# A nanobody against a Mammaliicoccus DUF4440 protein

One isoleucine on a strand of this target is held in two ways: the nanobody's CDR3 hydrogen-bonds to its backbone, while side chains from CDR2 rest against it. The target is a DUF4440 domain-containing protein from Mammaliicoccus, possibly represented here by a single domain.

Target sequence: MPTIKKEKTMIAREFINFGLEKNIKNLITHAISGEYRENAIIHFNSDGIPIVSENVRTYHMYKVEIEEPITERTNLDTLIEVRESGTVHIHYDTSIREEERDSTVEFHTLIEGKLVLIWDREEGLVE

Starting nanobody: EVQLLESGGGEVQPGGSLRLSCAASGFTLSSYDMSWYRQAPGKQREWVSIISLGGFTLYAESVKGRFTISRDNAKNTLYLQMSSLRAEDTAVYYCARSPRYPVNIEDEGDFDYWGQGTLVTVKP

Predicted starting complex, target first:
Amino acid sequence: MPTIKKEKTMIAREFINFGLEKNIKNLITHAISGEYRENAIIHFNSDGIPIVSENVRTYHMYKVEIEEPITERTNLDTLIEVRESGTVHIHYDTSIREEERDSTVEFHTLIEGKLVLIWDREEGLVE
Amino acid sequence: EVQLLESGGGEVQPGGSLRLSCAASGFTLSSYDMSWYRQAPGKQREWVSIISLGGFTLYAESVKGRFTISRDNAKNTLYLQMSSLRAEDTAVYYCARSPRYPVNIEDEGDFDYWGQGTLVTVKP
Repeated sequence: MPTIKKEKTMIAREFINFGLEKNIKNLITHAISGEYRENAIIHFNSDGIPIVSENVRTYHMYKVEIEEPITERTNLDTLIEVRESGTVHIHYDTSIREEERDSTVEFHTLIEGKLVLIWDREEGLVE
Repeated sequence: EVQLLESGGGEVQPGGSLRLSCAASGFTLSSYDMSWYRQAPGKQREWVSIISLGGFTLYAESVKGRFTISRDNAKNTLYLQMSSLRAEDTAVYYCARSPRYPVNIEDEGDFDYWGQGTLVTVKP
């Protein structure tokens, strides 16, 4: 099952909820923007308890990198289509759903510089 | 070329003090979150302390109140002031750089550069 890494930004409340839902432990971060951002610390300790420094404000945003499964609706920077004719078509900033045609046989994308098969007409999304 | 070079280790009596240094080259130390780790013989490497690029500090419970992490930006050097040393503090101490946030202190892969380590021995 291929995945793609996506960066998300969250306000402190959202980030804390995300960490609790994912049972995150031993993680330290700080805000990426705003006044006092370098000292606006959110820390999940070894028990998964969030500890919030006194400098965290409602306007602070936190960056998290998540791995998500590639779906037919996933927006990909590069989508490589192989058609029945054997021709290859390169698409940018798009999804399988947007580009799939009756003549489409395979889709690939670039993950860390490698071509990775993500869909074919026989099986659909690759396991 | 990014390098981290620890120094200041040695033998010390229980209750004694040492200051470890980690000289950074090839990057600006204050632009990164920096950590100290240690590895006792036969044990897994464990986190000791972190200083954020903004100067916020955190410590493992086992060293809180006895160790102080700091940096000197003019010298591009990270420090660990250790006091009230105990036999269980005997370990090789490493400094490490984190290029990302969030940082999982249990995931050594979140740190892209490590020093070679300096040995601290607290005599029985």

Numbering runs sequentially along each chain and follows no antibody scheme. The isoleucine is target I28, within a strand segment spanning N26 to H30. CDR3 lies along this segment, while CDR2 also reaches the target's helical E38 and N39 and its strand residues I41 and H43. All structures and binding outcomes here are computed, and only experiments could confirm them.

## CDR3 and the strand around I28

The starting nanobody is the first running best. Binder I105 lies against target N26 and shares a backbone hydrogen bond with it. The replacement I105Q is predicted to bind more weakly. The variant cannot be placed reliably, so its contacts are unknown. Glutamine has the same backbone groups, which suggests that isoleucine's nonpolar surface or its preference for an extended backbone matters.

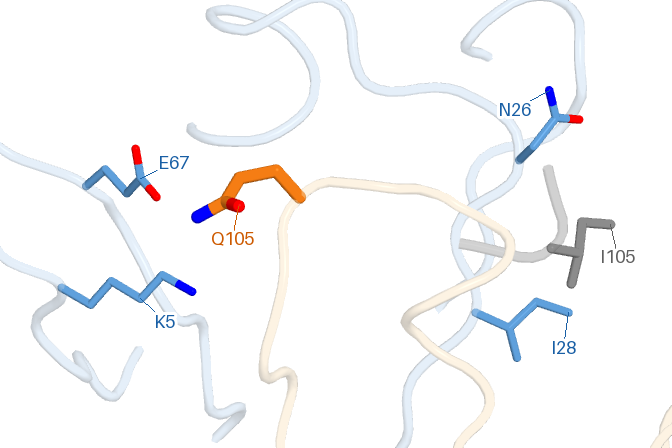
I105Q is overlaid on the earlier pose, with the old side chain gray, the new one orange, and target K5, N26, I28 and E67 blue. Here and below, any dashes link polar atoms that lie close in one sampled model; a bond that most other predictions lack is treated as absent in the text.

R100F puts an aromatic ring in place of the arginine that forms a salt bridge with target E65. The change is predicted to be neutral. No dependable structure emerges, but the salt bridge seems dispensable, as exposed ion pairs often are. R100 stays.

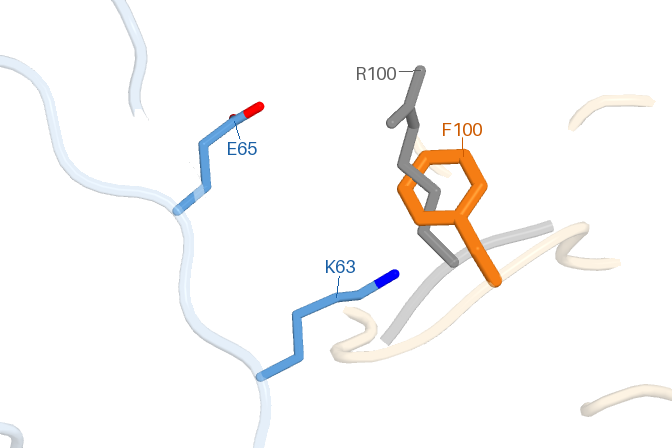
R100F appears beside target K63 and E65.

F56Y/I105Q combines the glutamine next to target N26 with a hydroxyl on binder F56, whose ring touches target I41 and S53. This variant scores below the running best, and its pose is uncertain. I105Q alone could account for the loss, so the pair says little about tyrosine.

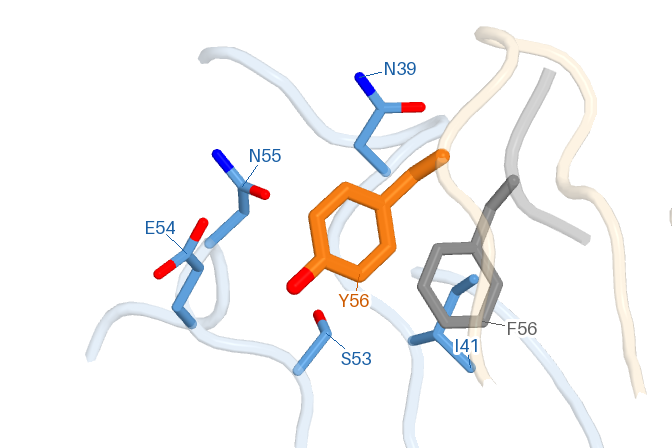
F56Y is shown with target N39, I41 and S53.

Binder V103 supplies the backbone hydrogen bond to target I28, and V103S makes its side chain small and polar. The replacement is predicted to be deleterious. Its geometry is unresolved, but β-branched valine favors strand conformations more than serine does and may hold the backbone ready for pairing.

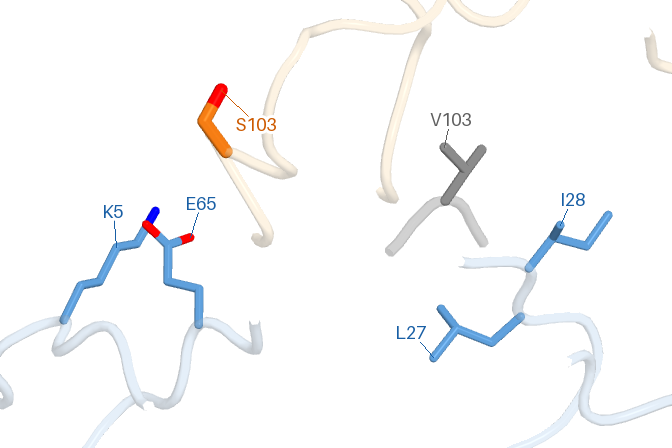
V103S is overlaid on the earlier pose near target L27 and I28.

V103A/E106S trims the same valine and shortens binder E106, which leans on target N26. Weaker binding is predicted, with no trustworthy placement. The effects cannot be separated, although alanine, like serine, lacks valine's branch.

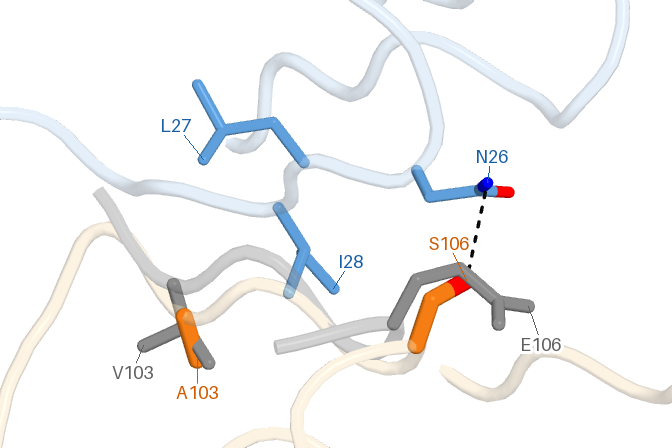
V103A/E106S is drawn with target N26, L27 and I28.

## Where CDR2 and CDR3 share the surface

Binder L53 sits against target H30 and E38. L53N/I105H makes it polar and also puts histidine in place of the isoleucine paired with target N26. The combination is predicted to be damaging, and its contacts cannot be assigned. Both replacements remove aliphatic surface, and either could be responsible.

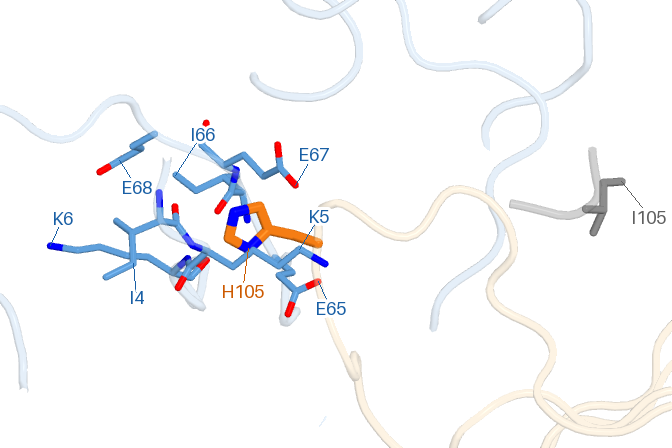
I105H is overlaid on the earlier pose among target residues including K5, E65 and E67.

L58Y/R100N enlarges a leucine touching target I28 and H43 and removes the arginine paired with target E65. It scores below the running best, without a clear binding pose. Since R100F is tolerated, suspicion falls on the bulkier tyrosine, though asparagine need not behave like phenylalanine.

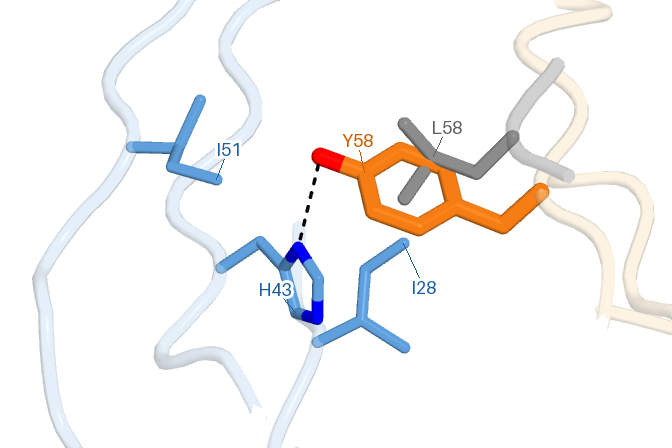
L58Y is shown with target I28, H43 and I51.

The backbone of binder G54 hydrogen-bonds to target N39, while binder P102 nestles among target F15, L27, T29 and K63. G54V/P102N is predicted to bind more weakly. No reliable structure explains why. Valine may crowd a spot suited to glycine, but the asparagine could also be at fault.

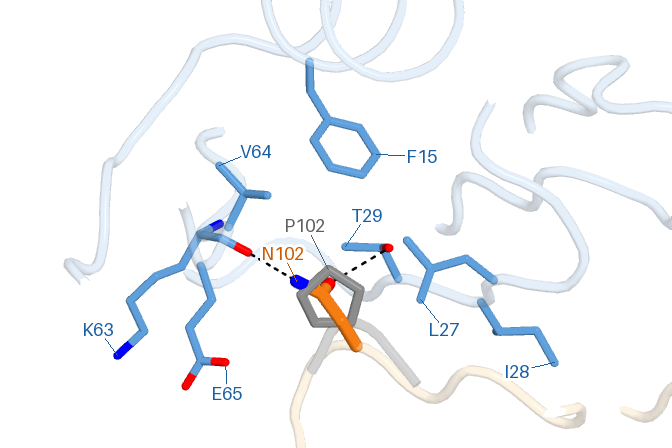
P102N is drawn among target F15, L27, T29 and K63.

I50M exchanges a branched side chain resting on target I28 for a longer, flexible one. It is predicted to be tolerated, without a gain, so I50 stays. Methionine still meets target I28. Elsewhere, binder R100 loses its salt bridge, and binder Y101 and N104 lose their packing against target I32 and L27, respectively. Those contacts apparently contribute little, or their loss is offset.

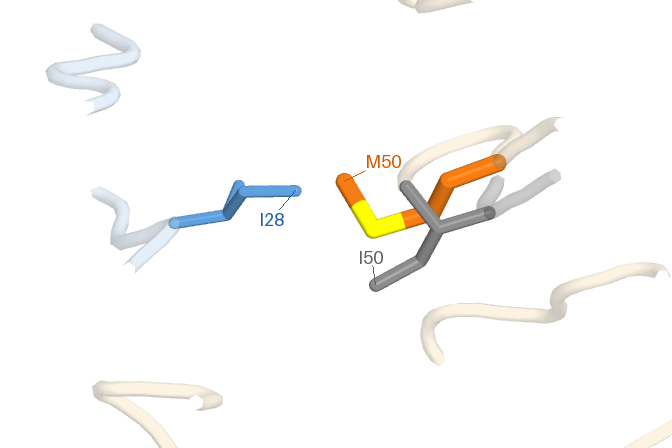
I50M appears next to target I28.

L53Y/L58V enlarges the leucine beside target H30 and E38 and shrinks the one beside target I28 and H43. The variant scores about level with the running best and is not kept. Its pose is undetermined. Both positions may accept other side chains with nonpolar surface, or a gain and a loss may cancel.

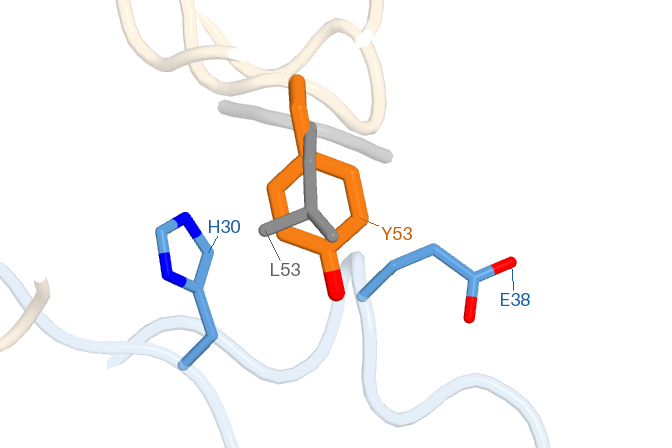
L53Y is shown with target H30 and E38.

F56Y/P102S adds a hydroxyl to the ring over target I41 and S53, and replaces the proline among target F15, L27, T29 and K63. It is predicted to bind far more tightly and becomes the running best. Binder Y56 keeps the contact with target I41, while binder S102 touches target T29 and hydrogen-bonds to it. Binder Y101 gains a backbone hydrogen bond with target H30, although the R100 salt bridge and the packing of binder N104 on target L27 disappear.

Releasing proline's ring constraint plausibly lets CDR3 pair further along the strand. Neither replacement is tested alone, however, so the credit belongs to the pair. Both are carried forward.

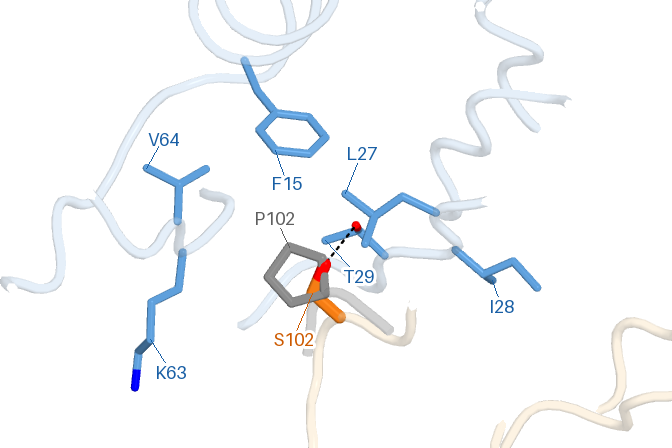
P102S is drawn with target F15, L27, T29 and K63.

## CDR2 beside E38 and I41

L53Q places an amide where leucine meets target H30 and E38. It scores below the new running best. Glutamine retains the contact with E38 but loses H30, and a new hydrogen bond from binder Y101 to the backbone of target K63 evidently fails to compensate. Covering H30 may be this position's job, which would fit the tolerated pair containing L53Y and the damaging pair containing L53N.

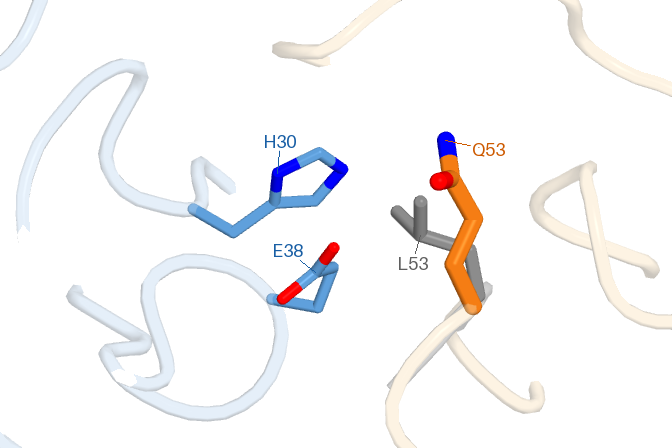
L53Q appears beside target H30 and E38.

Y56V exchanges the ring lying on target I41 for a short, branched side chain. Much weaker binding is predicted. Valine still touches I41 and also meets target N39, so the contacts alone do not explain the size of the loss. A broad aromatic face probably covers this patch more fully.

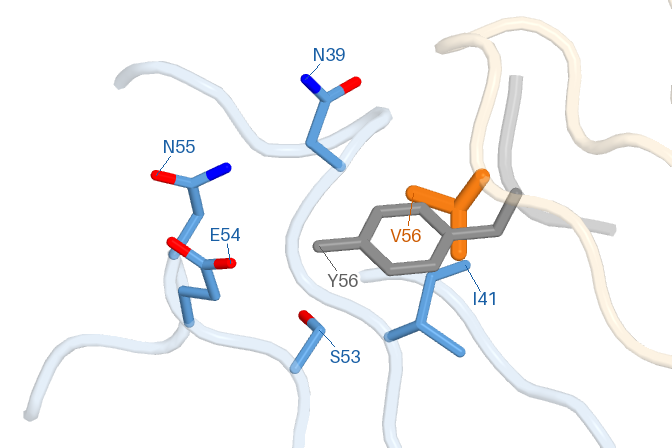
Y56V is shown with target N39, I41 and S53.

## Along the strand from N26 to H30

Binder N104 now only grazes target K25, N26 and L27, while binder E106 rests on N26. N104S/E106T shortens both and is predicted to be deleterious. Serine remains at the fringe of the interface, and threonine still meets target N26. So small a shift in contacts leaves the result unexplained, though losing a negative charge in the vicinity of target K25 might contribute.

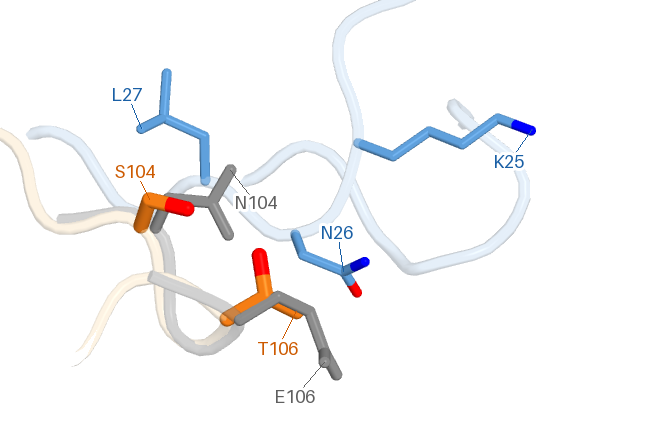
N104S/E106T is drawn with target K25, N26 and L27.

S52T/I105S adds a methyl group to a CDR2 serine that brushes target I41, and shrinks the isoleucine paired with target N26. This variant scores far below the running best and has no dependable pose. The loss fits the other polar replacements of binder I105, but threonine may share the blame.

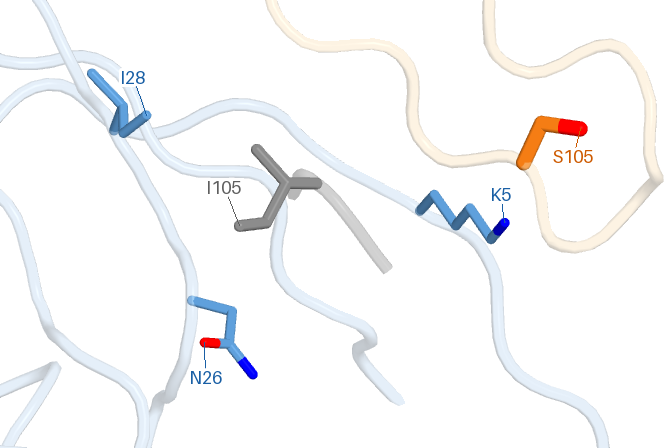
I105S is overlaid on the earlier pose with target K5, N26 and I28.

S102Y puts a large ring in place of the serine hydrogen-bonded to target T29. The replacement is predicted to be damaging. Tyrosine spreads across target L27, T29, K63 and E65 and hydrogen-bonds to target E7, but the bond to T29 is gone. A short polar contact close to the paired backbone may be worth more here than wider reach.

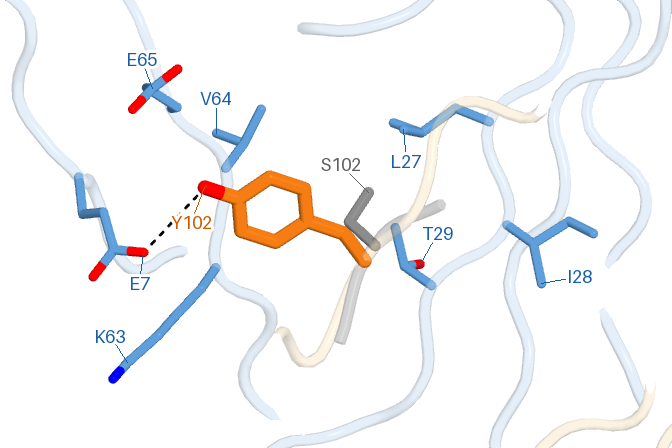
S102Y is shown among target E7, L27, T29, K63 and E65.

In CDR1, binder D33 makes only glancing contact with target H30. D33F is predicted to be beneficial and becomes the running best. Phenylalanine lies against target I28 and H30, and binder Y56 now reaches I28 too. The ring likely fills space over the strand while removing a carboxylate that is costly to shield from water.

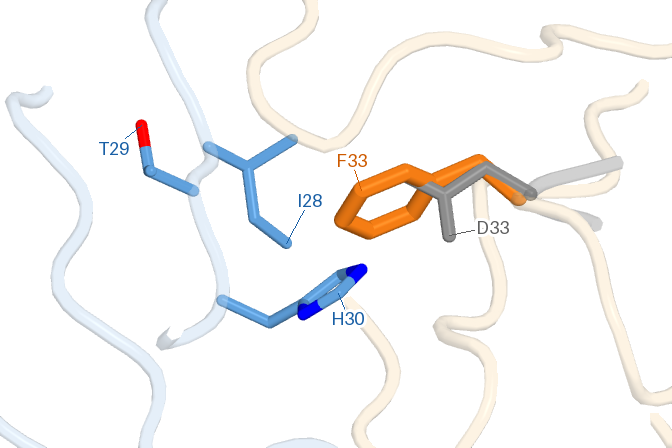
D33F appears with target I28, T29 and H30.

## The interface as a whole

The best design overall carries D33F/F56Y/P102S. It is predicted to bind far more tightly than the start, with moderate confidence in the modelled interface.

Final nanobody: EVQLLESGGGEVQPGGSLRLSCAASGFTLSSYFMSWYRQAPGKQREWVSIISLGGYTLYAESVKGRFTISRDNAKNTLYLQMSSLRAEDTAVYYCARSPRYSVNIEDEGDFDYWGQGTLVTVKP

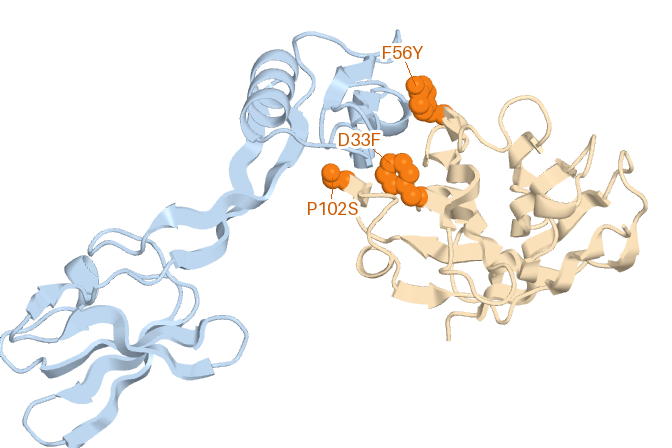
The final complex shows the target in pale blue and the binder in pale orange, with the D33F/F56Y/P102S side chains as orange spheres.

The predictions favor a binder that pairs with the target's strand and covers its side chains. Binder Y101, V103 and I105 make backbone hydrogen bonds to target H30, I28 and N26, respectively. Nonpolar, β-branched residues are preferred at binder positions 103 and 105. At 102, a small serine able to hydrogen-bond to target T29 is favored in the company of Y56.

For the cover, the predictions favor aromatic rings at binder positions 33 and 56, over target I28, H30 and I41, supported by nonpolar surface at 50, 53 and 58. Binder G54, whose backbone bonds to target E38 and N39, is prudent to keep, as are binder N104 and E106, though the evidence comes only from paired replacements. The salt bridge from binder R100 appears optional. The binder changes to avoid are polar side chains at 103 or 105, an amide at 53, a short side chain in place of the ring at 56, and a bulky ring in place of serine at 102.